Reading a nanobody interface, one trial at a time

The starting design is a nanobody that rests its three CDR loops against helices and neighboring loops of an XRE family transcriptional regulator from Desulfuromonas. All structures and binding outcomes here come from computation, and none were measured.

Target: MSNEKSRRDIGLRLKEARNTLAMTQTAFSEPLGVRQSHISGIEKGEREPSDTLILLMEYHYGISRTWIKHGEGSMLLDKKHDDINLPQEQQRLLNAYSVAEDSIKYAALTMLENSAEKSQSAKKHK

Starting binder: QVQLQESGGGLVQPGGSLRLSCAASGLISNVRVTSWYRQAPGKERELVATTLSTRDVRQYADSVKGRFTISRDNAKNTVSLQMNSLKPEDTAVYYCNLKEFVGSSIYDYWGQGTQVTVSS

Modelled complex:
């Protein structure tokens, strides 16, 4: 099954990027609004990062979505302006996120991540 | 070929302040991660602070949060560390580290270090 290998490869790339940024899992998780244990689980390949989390990693840290998902291109984007060609829905998400209060950011991300985990678990049980 | 020049170290009393600076001379074209590390005698080198060139991200070791501030001038390729409320435990040689991205390769550059001594 390619999903397990894909999760492991994504997790290894996430760990590599985080270490390149010289960040602990705790420090890395805080601006993203997720717990340290969530980052740890992704790095171990136990869960898949949501598209939203991947987008926020690109927004906050400049970690390339293409590199995280597929191992292609550079680990980090060159400039902030590389973000401007996002689909309209994703751009609306980032715009709203950028002006939200920190408590709202955390709540929204938690809701999305919990929903993604539930969907992934349901697929595995089938 | 690439040389990093740290400055601003010295002797200061507890509670005092220092500002460290790091400037690159030579050819560095694509620095994306900049960090300060420190090493006390007999200890391993430890991370103090990190900042990114393309995002407004600053990260600090727990032992210095609220007291130290890293800043970067992207136009001049310089980075600074403002150190306030210094404690004897902050005594160390402080090193600047730059990570240059060239294609898919990442190259680390280190300064020679600047001594910070906090003593009454």
């Amino acid at each position: 099954m390619s999903n397990e290998k894909s999760r492991r490869d994504i997790g290894l790339r996430l760990k590599e990027a985080r270490n390149t940024l010289a960040m602990t899992q705790t420090a890395f998780s805080e601006p993203l609004g997720v717990r340290q244990s969530h980052i740890s689980g992704i790095e171990k390949g136990e869960r898949e990062p949501s598209d939203t989390l991947i987008l926020l990693m690109e927004y906050h840290y400049g970690i390339s979505r293409t590199w995280i998902k597929h191992g292609e291109g550079s680990m980090l984007l060159d400039k902030k302006h590389d973000d401007i060609n996002l689909p309209q829905e994703q751009q609306r998400l980032l715009n709203a996120y950028s002006v939200a209060e920190d408590s709202i950011k955390y709540a929204a991300l938690t809701m999305l991540e919990n929903s993604a985990e539930k969907s992934q678990s349901a697929k595995k049980h089938k | 070929q690439v040389q990093l020049q740290e400055s601003g170290g010295g002797l200061v009393q507890p509670g005092g302040s220092l500002r460290l600076s790091c400037a690159a001379s030579g050819l560095i074209s694509n620095v994306r991660v900049t960090s300060w590390y420190r090493q006390a005698p007999g200890k391993e080198r430890e991370l103090v602070a990190t900042t990114l060139s393309t995002r407004d991200v600053r990260q600090y070791a727990d032992s210095v949060k609220g007291r130290f501030t890293i800043s970067r001038d992207n136009a001049k390729n310089t980075v600074s560390l403002q150190m306030n409320s210094l404690k004897p435990e902050d005594t160390a040689v402080y090193y600047c580290n730059l990570k240059e991205f060239v294609g898919s390769s990442i190259y680390d550059y280190w300064g020679q270090g600047t001594q910070v001594t906090v003593s009454s």

Numbering runs sequentially along each chain, not by an antibody scheme. The binder's V33, L52 and V57 cover the target's L21 and Y61, while its L47 and Q59 meet target A22 and M23. Binder R55 hydrogen-bonds to the backbone of target E58 and Y59 at a helix end. Binder R32, T54, F101 and I106 line the target loop from S74 to K79, and K99 touches target T20.

Each trial mutates the reference, the best design so far, and is compared with it.

Would the binder bind better or worse after Q59->R?

Result: Worse, the prediction says. In CDR2, glutamine lies against target M23. Arginine keeps that contact, hydrogen-bonds to the backbone of target A27 and forms a salt bridge with target E30, while binder F101 loses target T20. These apparent gains do not explain the decline.

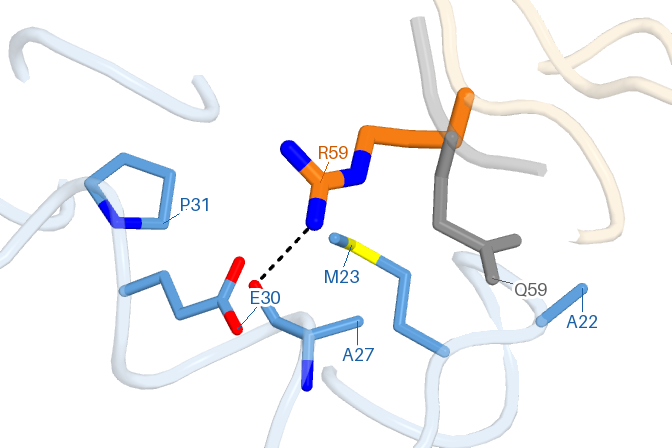
Q59->R near target M23, A27 and E30, with the old side chain gray, the new one orange and target residues blue. These views use one predicted model apiece and draw its polar contacts as dashes; the text follows the consensus of the predictions, so the two can differ.

What happens to binding when the binder carries R55->N?

Result: Predicted binding deteriorates. This CDR2 arginine bonds to the backbone of target E58 and Y59 and stretches along H60, Y61, G62 and K80. Asparagine manages only a bond to the H60 backbone. It is probably too short and lacks the positive charge that suits the exposed carbonyls at a helix end.

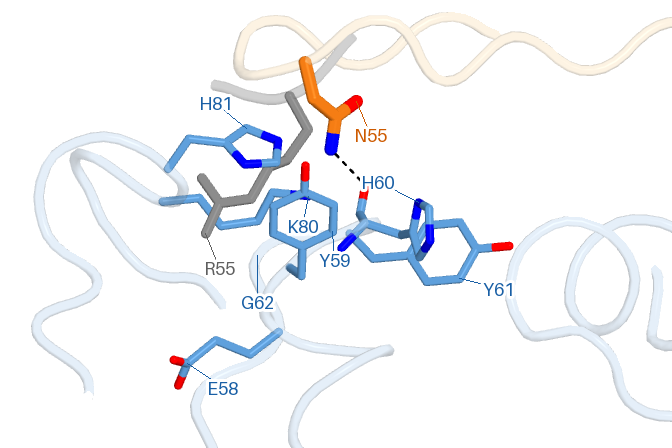
R55->N with target E58, Y59, H60, Y61 and G62.

Is the V57->P variant an upgrade or a downgrade?

Result: A large predicted downgrade. Valine in CDR2 rests against the ring of target Y61, and with proline the binder finds no reliable placement. Proline restricts the backbone and removes its amide hydrogen, which may distort this part of the loop.

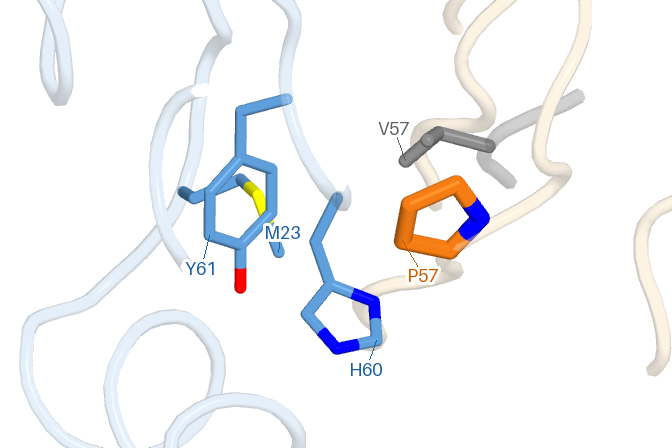
V57->P beside target M23, H60 and Y61.

Is R55->Y an improvement over the reference?

Result: No, it is predicted to be a step backward. Tyrosine covers much the same surface and bonds to the backbone of target K79, but gives up the bonds to target E58 and Y59. Bulk alone seems a poor substitute for arginine's hydrogen-bond donors.

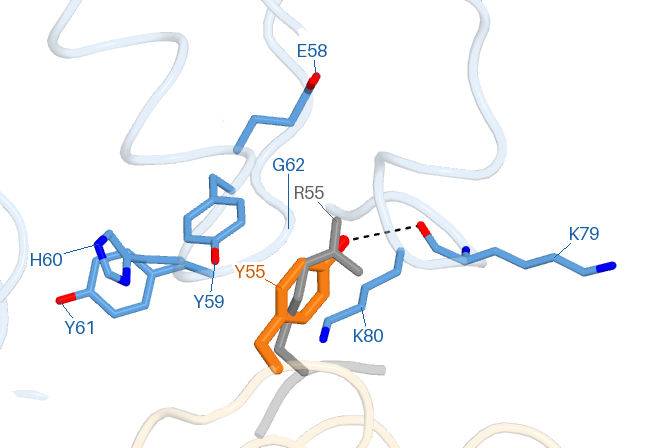
R55->Y among target E58, Y59, H60, Y61 and K79.

Would the binder bind better or worse after S35->R/D56->E/G103->P?

Result: Much worse in the model, with no dependable bound arrangement. In the reference, S35 in CDR1 grazes target A22, D56 in CDR2 has no lasting contact, and G103 in CDR3 brushes target S74. Arginine could crowd the interface or proline could bend CDR3, but the mutations cannot be judged separately.

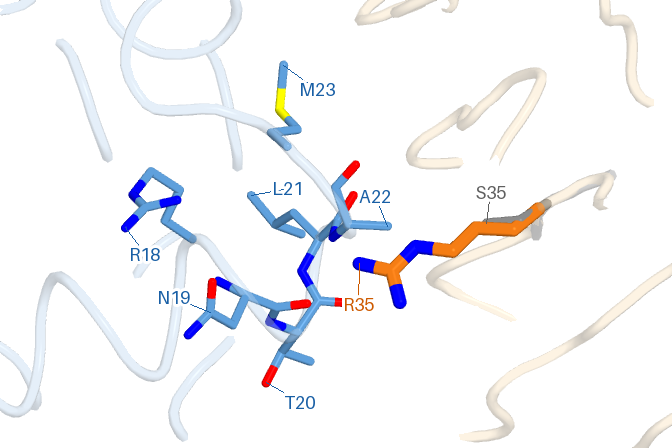
S35->R near target T20, L21 and A22, with the variant overlaid on the reference pose.

What happens to binding with F101->N?

Result: Predicted binding improves, and this variant becomes the reference. The CDR3 phenylalanine leans on target T20, M75 and L76. Asparagine instead hydrogen-bonds to the L76 backbone and to D78, while binder R32 loses its own bond to L76. Binder G103 gains a backbone bond to target S74, and binder I106 reaches target L76. A small amide appears to suit this loop's polar groups better than a ring does.

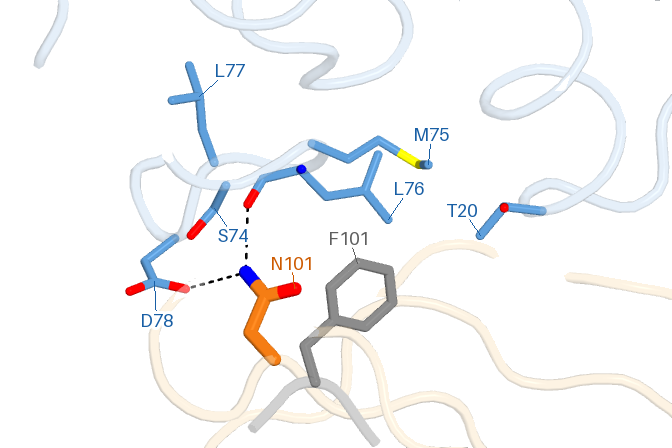
F101->N with target T20, M75, L76 and D78.

Is R55->G an upgrade or a downgrade?

Result: A downgrade, by prediction. Without a side chain, the position loses its hold on the target's helix end. Binder R32 and N101 also let go of target D78, suggesting that the arginine steadies the wider interface.

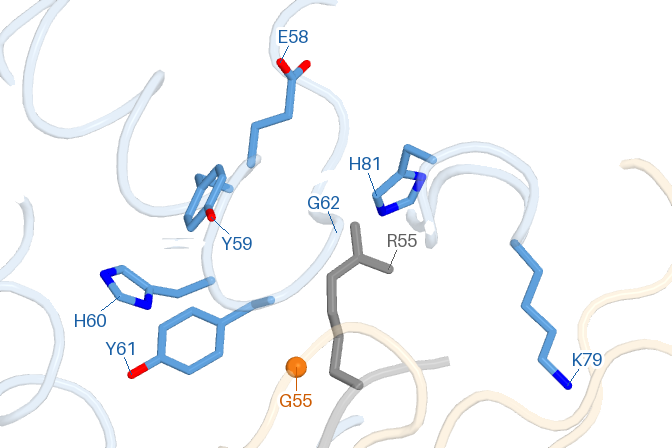
R55->G near target E58, Y59, H60 and Y61.

Does R55->K/V57->I/N101->D improve on the reference?

Result: No, the model makes it a step backward. The binder shifts position. Lysine touches target Y59 and H60 without arginine's backbone bonds, and isoleucine adds target H60 to the Y61 contact. Aspartate loses asparagine's bonds and only skims target L76. Its charge may be unwelcome near target D78, though no one mutation can be blamed.

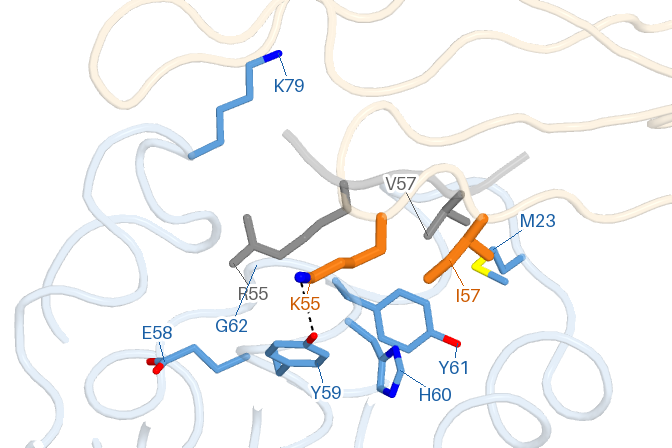
R55->K/V57->I with target E58, Y59, H60 and Y61.

Would the binder bind better or worse after V33->D?

Result: Far worse, as predicted, and no convincing complex forms. This CDR1 valine sits against target L21. Burying a carboxylate beside leucine would strip away its water with nothing to compensate, a likely reason for the loss.

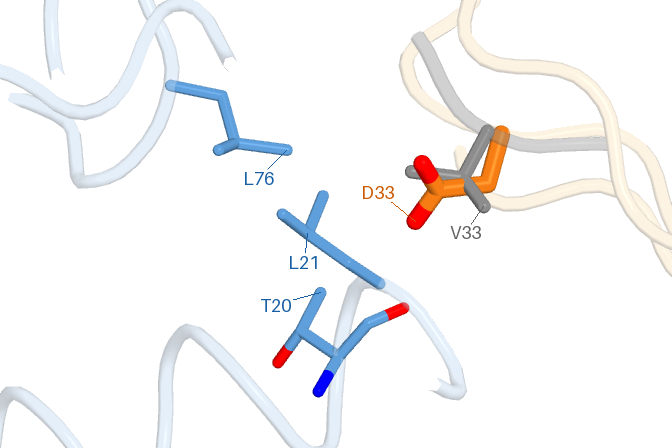
V33->D near target T20, L21 and L76, with the variant overlaid on the reference pose.

What happens to binding with L52->M/Q59->H/S104->R?

Result: Binding is expected to improve, and all three mutations enter the reference. In CDR2, methionine keeps leucine's hydrophobic contacts with target L21 and Y61, and histidine stays against target M23. In CDR3, arginine, like serine, only brushes the target around G73 and S74. Binder T50 gains a bond to the backbone of target L21. The fit may be subtly better, but the credit cannot be assigned.

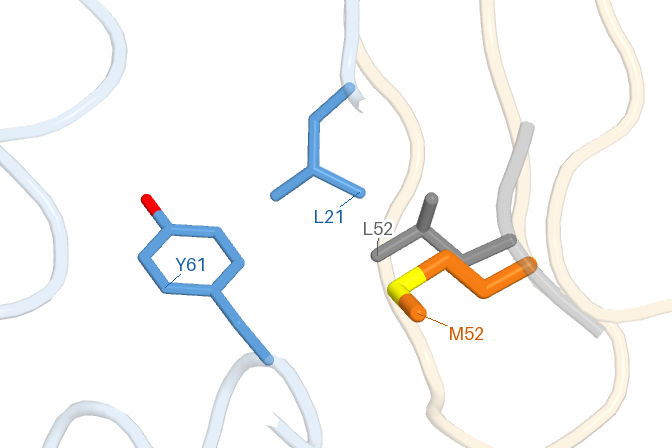
L52->M beside target L21 and Y61.

Is R32->Y an upgrade or a downgrade?

Result: A predicted upgrade, and the new reference. Arginine in CDR1 touches target L76, bonds to the L77 backbone and forms a salt bridge with D78. Tyrosine makes no lasting contact, but its binder neighbor V31 now settles against those same target residues. The benefit seems indirect, with a close nonpolar fit replacing a salt bridge that may have been worth little.

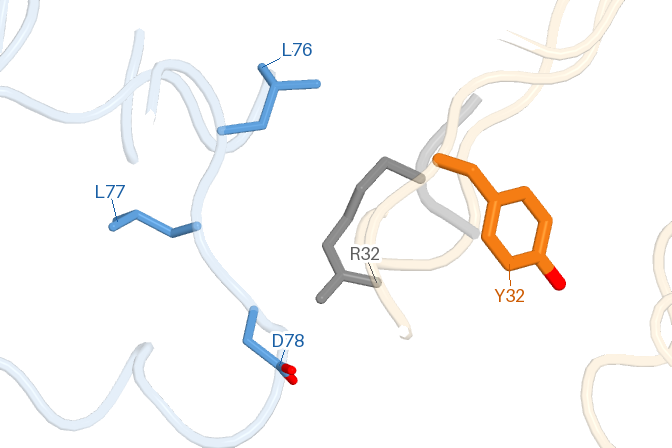
R32->Y near target L76, L77 and D78.

Is H59->S an improvement over the reference?

Result: No, it is predicted to be on par, so histidine stays. Serine still touches target M23, with modest gains and losses elsewhere. The histidine ring therefore looks dispensable.

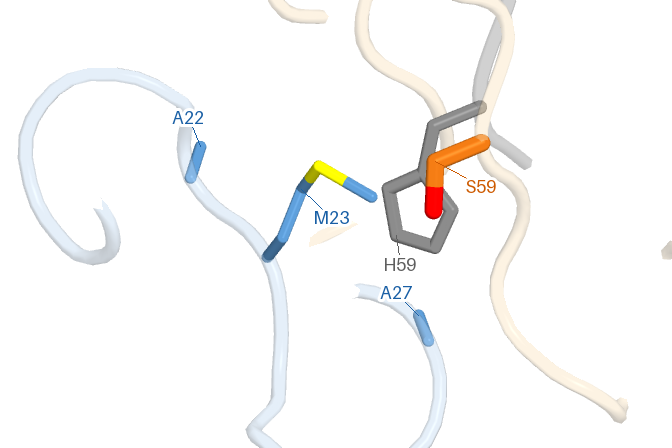
H59->S with target A22, M23 and A27.

Would the binder bind better or worse after R55->K by itself?

Result: Much worse, according to the prediction, which gives no trustworthy placement. Lysine keeps the positive charge but lacks the broad, flat guanidinium group that bridges the backbone of target E58 and Y59. Hydrogen-bond geometry evidently matters beyond charge.

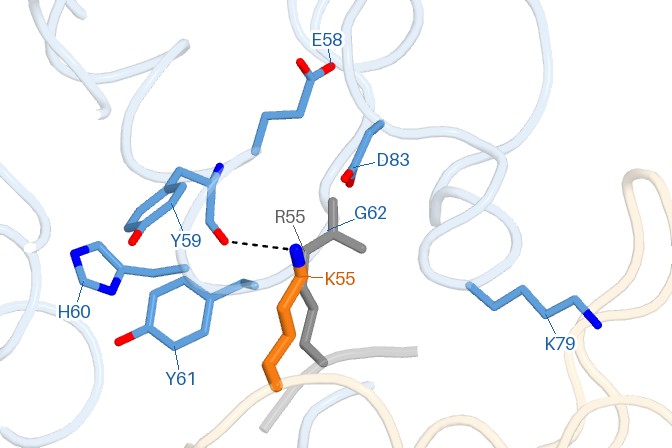
R55->K near target E58, Y59, H60 and Y61.

What happens to binding with T54->H?

Result: Predicted binding deteriorates sharply. This CDR2 threonine bonds to the backbone of target L77 and nestles against D78 and K79. Histidine merely grazes target K80, and binder V31 loses its grip on target L76 through D78. The ring is probably too large for the site.

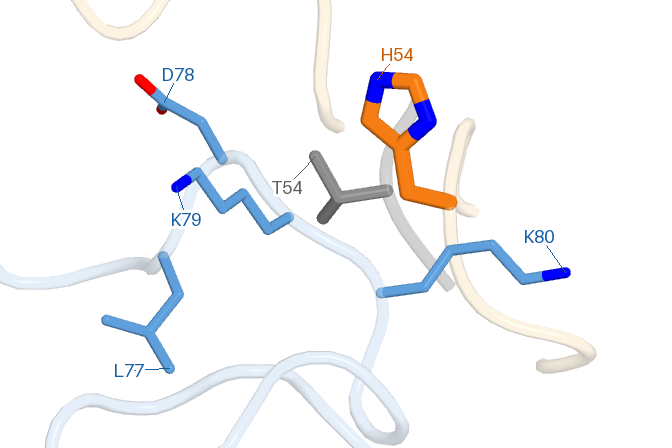
T54->H with target L77, D78, K79 and K80.

Is V33->I/S35->I/T50->Y an upgrade or a downgrade?

Result: A large computed downgrade, with no credible docking position. In the reference, V33 contacts target L21, S35 lightly touches target A22, and T50 in CDR2 bonds to the target's L21 backbone. All three side chains grow, so crowding is plausible, although their separate effects are unknown.

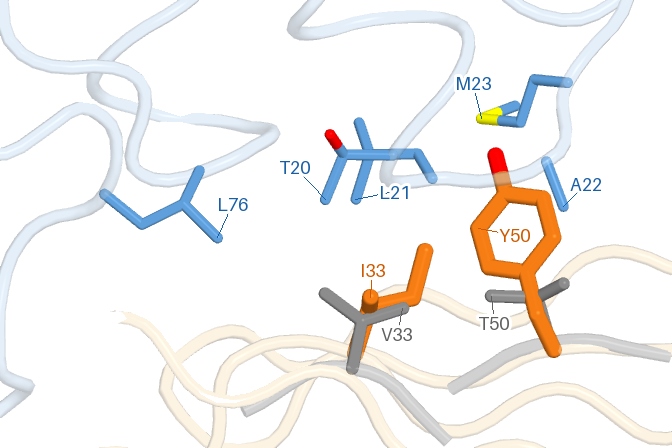
T50->Y/V33->I near target L21, A22 and M23, with the variant overlaid on the reference pose.

Does T54->Y improve on the reference?

Result: No, it is a large step backward in the prediction. Tyrosine reaches target Y61, G62, L77 and K79 but loses threonine's backbone bond. The binder shifts, bringing its Y32 onto the target and pulling its V31 away. As with histidine, a ring seems to disrupt the close fit.

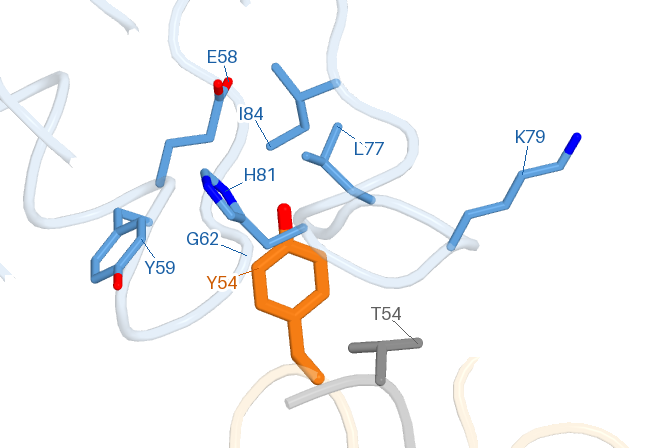
T54->Y with target G62, L77 and K79.

The best design overall carries R32->Y/L52->M/Q59->H/F101->N/S104->R. It is predicted to bind far better than the start, with a confidently modelled interface.

Final binder: QVQLQESGGGLVQPGGSLRLSCAASGLISNVYVTSWYRQAPGKERELVATTMSTRDVRHYADSVKGRFTISRDNAKNTVSLQMNSLKPEDTAVYYCNLKENVGRSIYDYWGQGTQVTVSS

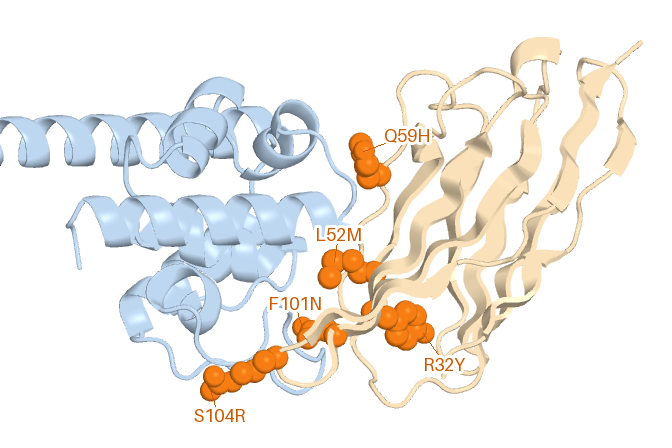
The final complex, with the target pale blue, the binder pale orange and side chains that differ from the start as orange spheres.

What, then, does this target want? The predictions favor hydrophobic cover for target L21 and Y61, supplied by binder V33, M52 and V57, with the small T50 bonding to the backbone alongside. At the helix end around target E58 and Y59, they favor arginine at binder position 55 over every replacement tried. Along the target loop from S74 to K79, they favor compact partners: binder V31 for nonpolar contact, and T54, N101 and G103 for hydrogen bonds to the loop. Binder position 32 does better with tyrosine than arginine, and position 59 accepts histidine or serine.

The predictions argue against aspartate at binder position 33, proline at 57, rings at 54, arginine at 59, and enlarging 33, 35 and 50 together. Here they reward close fit and backbone hydrogen bonds more consistently than salt bridges.